The starting design is a nanobody that sits against a MIP18 family-like domain-containing protein from Chloroflexota, touching it with all three CDR loops and part of its framework.

Target: MNTRDVEQKLRHVIDPELGIDIVSLGLVYGIEVEGEDVHIAMTTTSPQCPMGEALVGMVESVLEYGERDGTTSVEVVFDPPWDVRMADMAALRQLGLVPR

Starting nanobody: QVQLAESGGGLVQAGGSLRLSCAASGRLDDFLLMGWFRQAPGKERDFVAGIIIRDDATYYADSVKGRFTITRDNYKNTLYLQMDSLKPEDTAVYYCKGEYVDYSLGRLETVWGQGTLVTVSS

Numbering runs sequentially along each chain, not by an antibody scheme. CDR1 lies against target Met58, Ser61, Val62 and Tyr65, while CDR2 reaches target His12, Ile14 and Tyr65. CDR3 follows the target helix from Glu53 to Ser61 and touches target Pro16 and Met51. The framework meets the target loop from Tyr65 to Glu67.

Every structure, and every verdict on binding, is computed rather than measured. Each step edits the best nanobody so far, called the parent.

Is Ile52→Ala + Arg54→Tyr + Tyr103→Phe + Gly106→Leu an upgrade over the parent? No, it is a large predicted downgrade. In the parent, Ile52 and Arg54 cover target His12, Tyr65 and Ile14, Tyr103 meets target Pro16 and Met51, and Gly106 shares a backbone hydrogen bond with target Ala54. Leucine may crowd that close approach, but the variant cannot be placed reliably, so the cause stays open.

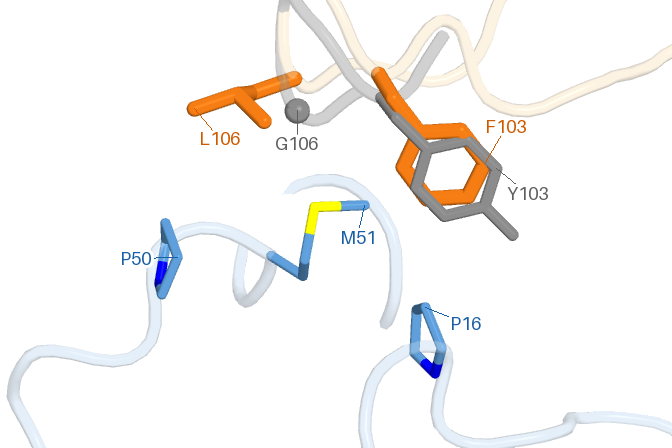
Gly106→Leu and Tyr103→Phe are overlaid on the parent's pose, with old side chains gray, new ones orange, and target Pro16, Pro50 and Met51 blue. The close-ups each come from a single predicted structure, whose polar contacts are dashed; the text goes by what most predictions agree on, which may be fewer bonds.

Is Met34→Gln + Gly35→Leu + Tyr103→Leu + Leu108→Ala enhancing, neutral or detrimental for predicted affinity? Strongly detrimental, and no dependable pose emerges. Alanine may give up the packing of binder Leu108 on target Gly57 and Met58, while leucine at 35 adds bulk beside target Tyr65. Neither effect is isolated here.

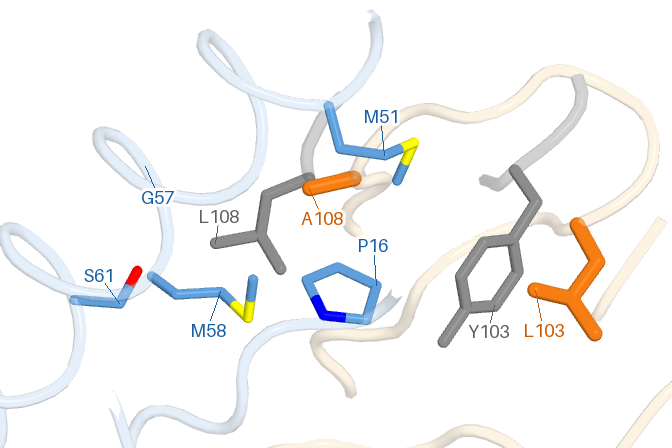
Leu108→Ala and Tyr103→Leu are overlaid on the parent's pose near target Pro16, Met51, Gly57 and Met58.

Is Tyr103→Phe tolerated without loss of affinity? Yes, predicted affinity is about unchanged. Either ring rests on target Pro16 and Met51, suggesting that this nonpolar patch has little use for the hydroxyl. A tie leaves the parent in place.

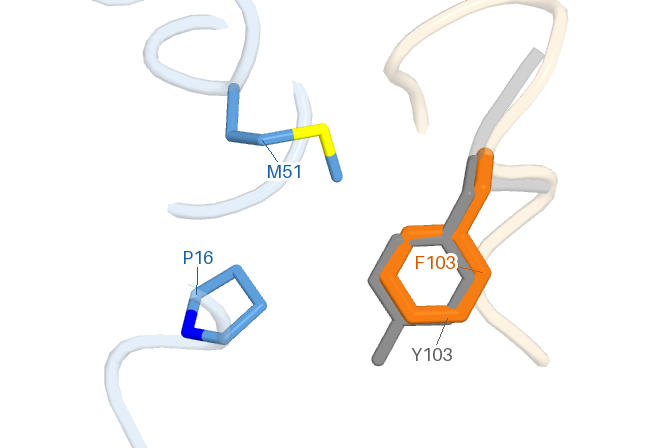
Tyr103→Phe is shown with target Pro16 and Met51.

Does Arg54→Glu improve on the parent? No, it is a sideways move in modelled binding. Both side chains lie against target Ile14. Since reversing the charge matters little, the contact probably relies on their carbon stems.

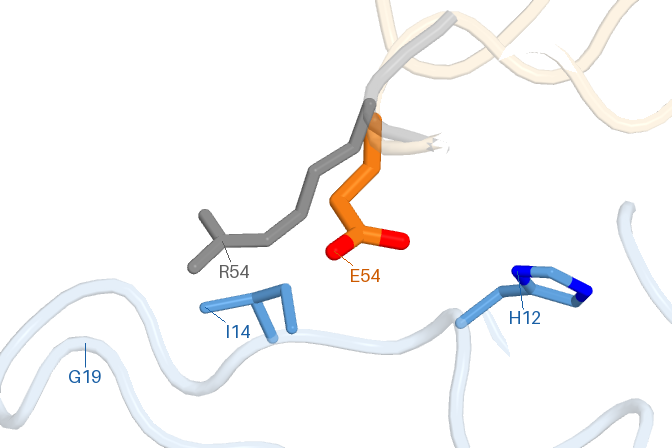
Arg54→Glu appears beside target His12, Ile14 and Gly19.

How does Met34→Lys + Ile52→Thr + Tyr103→Ile + Arg107→Ile affect affinity? It is predicted to be highly detrimental. The edits remove the ring on target Pro16 and Met51 and the arginine against target Glu53, and put a more polar residue by target His12 and Tyr65. Without a trustworthy pose, the new contacts are unknown.

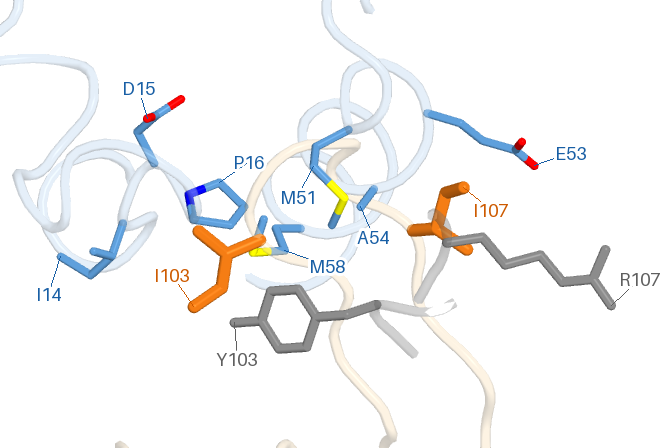
Tyr103→Ile and Arg107→Ile are overlaid on the parent's pose near target Pro16, Met51, Glu53 and Ala54.

Can the parent take Ile52→Ala without losing affinity? Yes, computed affinity stays about level, and the edit is not kept. Alanine still touches target His12 but no longer reaches target Tyr65, while binder Leu33 gains contact with target Val62. The full bulk of isoleucine seems dispensable.

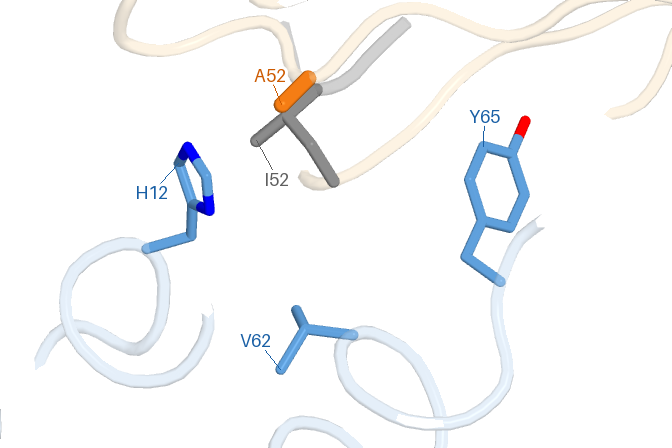
Ile52→Ala is shown with target His12, Val62 and Tyr65.

Is Met34→Val + Ile51→Phe + Asp55→Ser + Arg107→His an upgrade? No, it is a predicted downgrade. Val34 keeps the backbone hydrogen bond to target Tyr65, and Ser55 still hydrogen-bonds to target His12, though it stops packing there. His107 only grazes target Glu53, and position 51 remains marginal. The thinner packing at 55 and 107 may explain the loss.

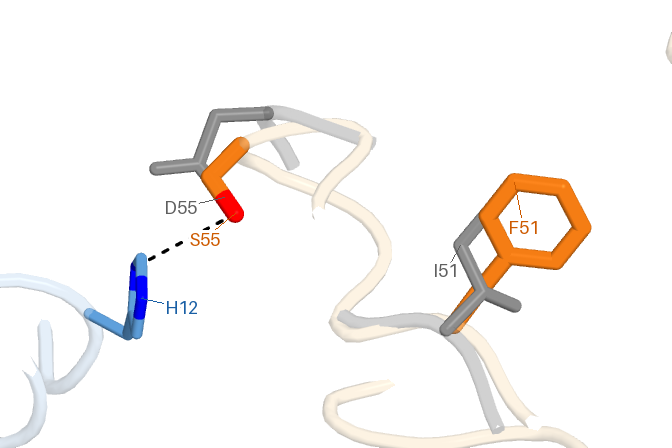
Asp55→Ser and Ile51→Phe appear with target His12.

Does Leu33→Phe + Gly35→Ser + Ala57→Tyr + Glu99→Gln enhance, preserve or reduce affinity? It sharply reduces predicted affinity. Phe33 trades target Tyr65 for target Met58, Tyr57 packs against target His12, and Gln99 keeps the hydrogen bond to target Ser61. Elsewhere, backbone hydrogen bonds to target Tyr65 and Glu67 disappear, suggesting that the added bulk unsettles the fit against that loop.

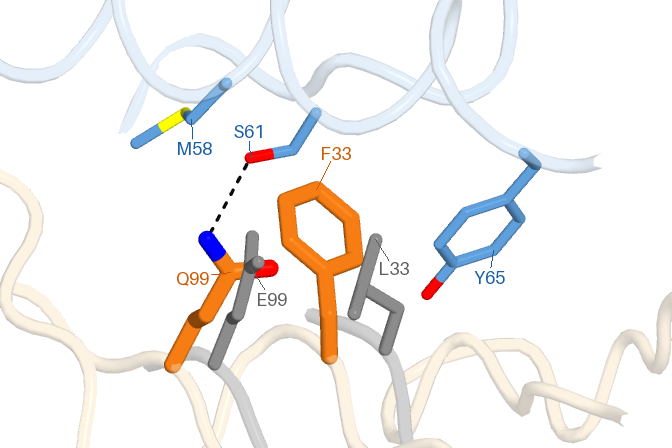
Leu33→Phe and Glu99→Gln are shown with target Met58, Ser61 and Tyr65.

Is Gly50→Asn + Asp55→Pro + Ala57→Ile + Val101→Ala tolerated? No, much of the predicted affinity is lost, and the pose is uncertain. Proline lacks aspartate's polar side chain for bonding to target His12, and alanine offers less surface than valine to target Met58. Either could contribute.

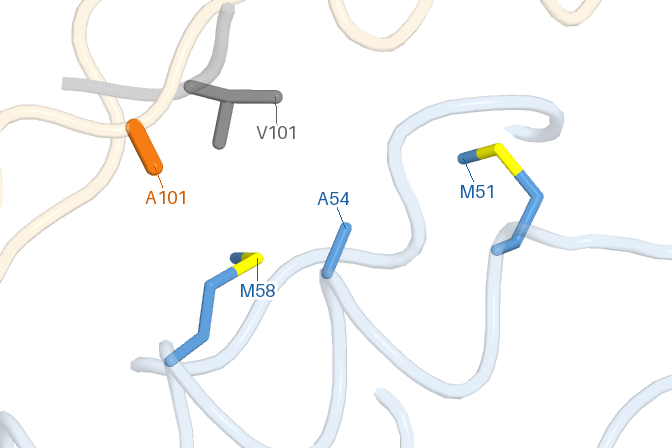
Val101→Ala appears beside target Met51, Ala54 and Met58.

Is Ile52→Asn an upgrade for binding? No, this single edit is a large predicted downgrade, with no reliable placement. Alanine is tolerated here, so lost bulk alone is an unlikely cause. More plausibly, a polar amide fits poorly where isoleucine lies against the rings of target His12 and Tyr65.

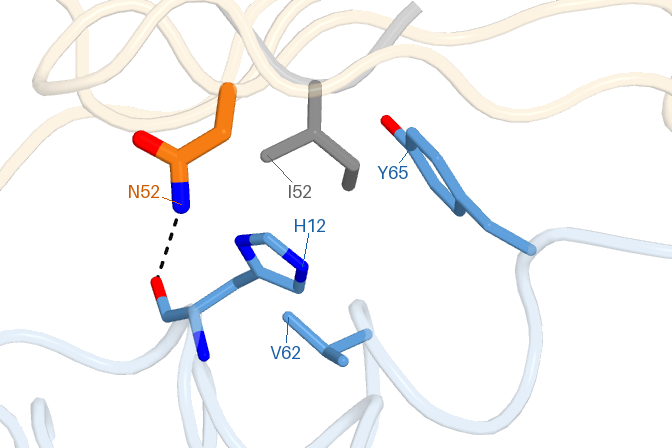
Ile52→Asn is shown with target His12, Val62 and Tyr65.

Is Leu33→Ile + Gly50→Lys + Gly106→Thr + Arg107→Lys enhancing, neutral or detrimental? It enhances predicted affinity, and this variant becomes the parent. Where glycine hardly reaches the target, Lys50 forms a salt bridge with target Glu67, hydrogen-bonds to the backbone of target Val62 and lies against target Tyr65, despite the like charge of target Lys9 nearby.

Thr106 packs against target Met51, while Ile33 keeps contact with target Tyr65 and binder Phe37 joins it. Lys107 loosens from target Glu53, and binder Met34 loses its backbone bond to target Tyr65. The gains apparently outweigh the losses, but no single edit can take the credit.

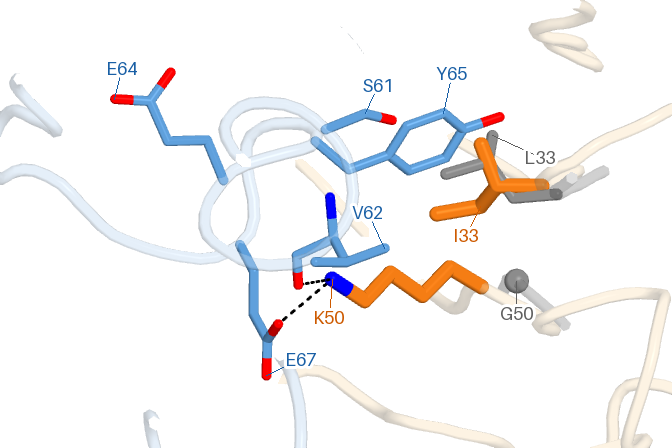
Gly50→Lys and Leu33→Ile appear with target Ser61, Val62, Tyr65 and Glu67.

Is Gly35→Tyr tolerated without loss of affinity? No, modelled affinity falls steeply, and the variant has no convincing pose. In this parent, Gly35 makes a backbone hydrogen bond to target Tyr65. So close an approach probably leaves no room for a ring.

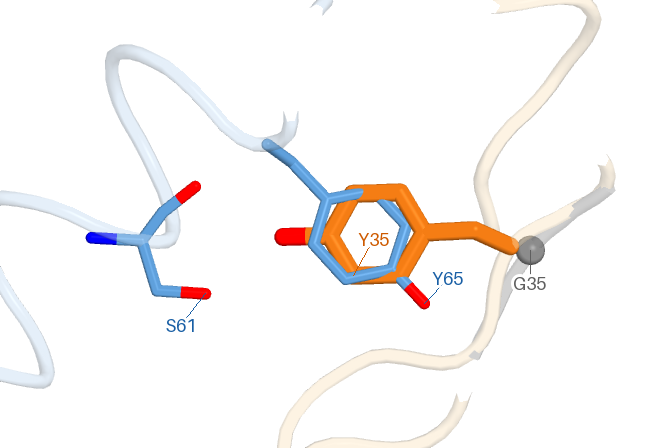
Gly35→Tyr is overlaid on the parent's pose beside target Ser61 and Tyr65.

Does Gly35→Ile + Asp55→Asn + Tyr59→Gln + Lys107→Arg improve on the parent? No, predicted binding is far worse, and the new contacts cannot be assigned. Filling position 35 may again obstruct target Tyr65. The edits also alter two hydrogen-bond partners of target His12, binder Asp55 and Tyr59, and remove the latter's ring from target Lys9.

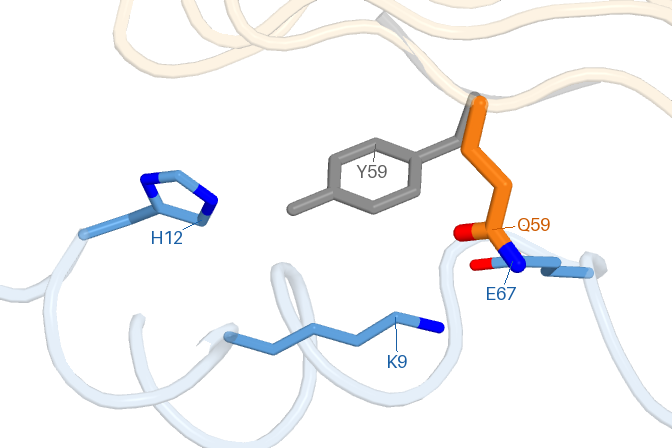
Tyr59→Gln is overlaid on the parent's pose near target Lys9, His12 and Glu67.

What is the effect of Leu32→Phe on affinity? It is predicted to be enhancing, and the edit is carried forward. Phenylalanine keeps leucine's contact with target Met58 and also reaches target Val13, while binder Lys107 settles against target Glu53. The larger ring likely fills the nonpolar space between the methionine and valine more fully.

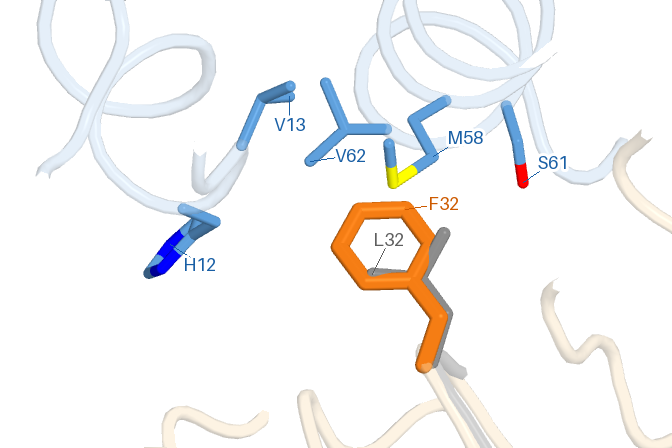
Leu32→Phe is shown among target His12, Val13, Met58 and Val62.

Does this parent tolerate Tyr103→Phe? Yes, expected affinity is essentially unchanged, and tyrosine stays. The ring again covers target Pro16 and Met51, so the hydroxyl looks optional in this background too.

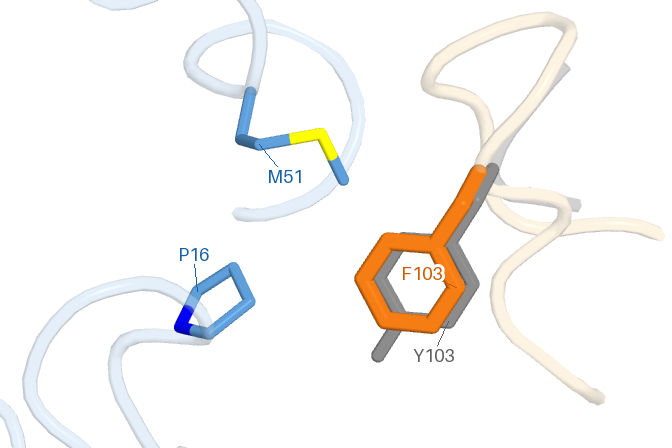
Tyr103→Phe appears against target Pro16 and Met51.

Is Ile33→Pro + Arg54→Asn + Asp55→Ser + Tyr103→Leu an upgrade? No, it is a large computed downgrade. Pro33 keeps target Tyr65 but loses target Ser61 and Val62. Asn54 only skims target His12 and Ile14, and Leu103 leaves target Pro16 and scarcely meets target Met51. Ser55 preserves the hydrogen bond to target His12, so lost packing across the three loops is the likelier cause.

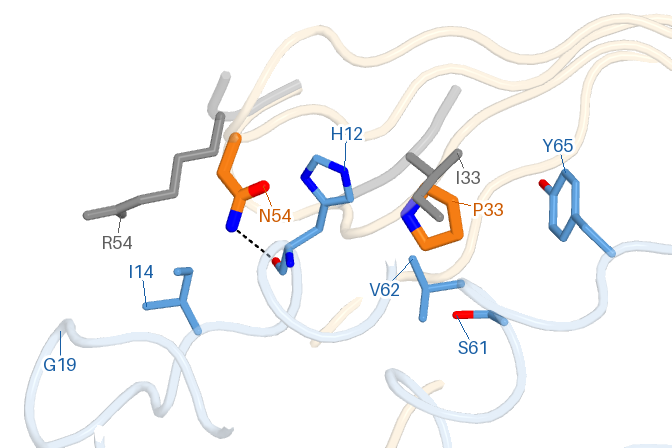
Ile33→Pro and Arg54→Asn are shown with target His12, Ile14, Ser61, Val62 and Tyr65.

Is Lys50→Gly + Glu99→Asp + Thr106→Gly + Lys107→Arg enhancing, neutral or detrimental? It enhances predicted affinity, and all four edits are kept. Three restore starting residues. Asp99 holds glutamate's contacts with target Ser61 and Tyr65 and sits near the like charge of target Glu64, which gains a salt bridge to binder Lys97.

Gly50 gives up lysine's interactions, including the salt bridge to target Glu67, though binder Asp62 gains a backbone hydrogen bond to that residue. Gly106 sheds contacts with target Pro50 and Met51 but stays bonded to target Ala54, and Arg107 still meets target Glu53. With so much traded, the contacts do not clearly explain the gain.

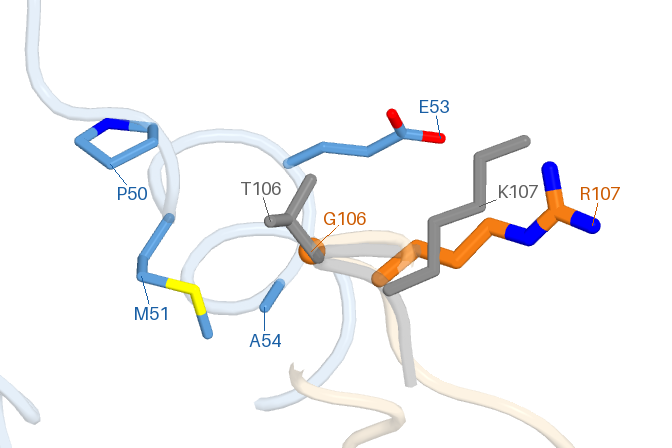
Thr106→Gly and Lys107→Arg appear with target Pro50, Met51, Glu53 and Ala54.

This variant is the best design overall. It differs from the start by Leu32→Phe + Leu33→Ile + Glu99→Asp, is predicted to bind far better, and has a confidently modelled interface.

Final nanobody: QVQLAESGGGLVQAGGSLRLSCAASGRLDDFFIMGWFRQAPGKERDFVAGIIIRDDATYYADSVKGRFTITRDNYKNTLYLQMDSLKPEDTAVYYCKGDYVDYSLGRLETVWGQGTLVTVSS

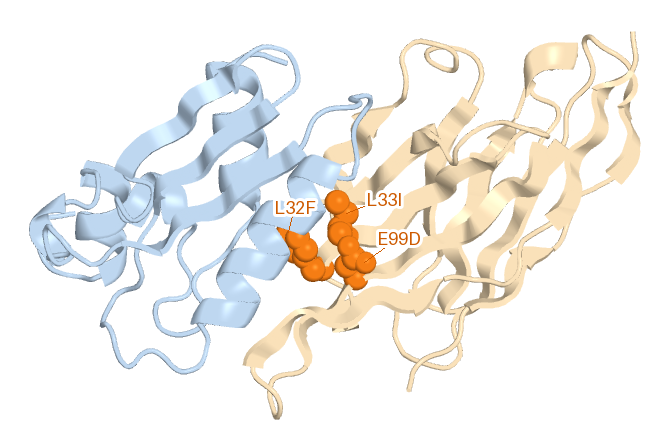
The whole final complex shows the target in pale blue and the binder in pale orange, with side chains that differ from the start as orange spheres.

The predictions favor a binder that covers the target's nonpolar surface around Val13, Met58 and Val62 and fits closely around target Tyr65. Phenylalanine at binder position 32 is the only improvement shown by a single edit. Binder Val101 and Leu108 add packing on target Met58, while binder Ile33, Phe37 and Phe47 surround target Tyr65. At binder position 103, either tyrosine or phenylalanine suits target Met51, and position 54 accepts arginine or glutamate against target Ile14.

Polar contacts border this packing. Binder Asp55 and Tyr59 hydrogen-bond to target His12, binder Asp99 to target Ser61, and the backbone of binder Gly106 to target Ala54, while binder Lys97 pairs with target Glu64. The binder's Ile33 and Asp99 are supported only as parts of combined edits.

The predictions favor keeping glycine at binder position 35 and a nonpolar residue at 52, and argue most directly against tyrosine at the former and asparagine at the latter. They also disfavor trimming several packing side chains at once.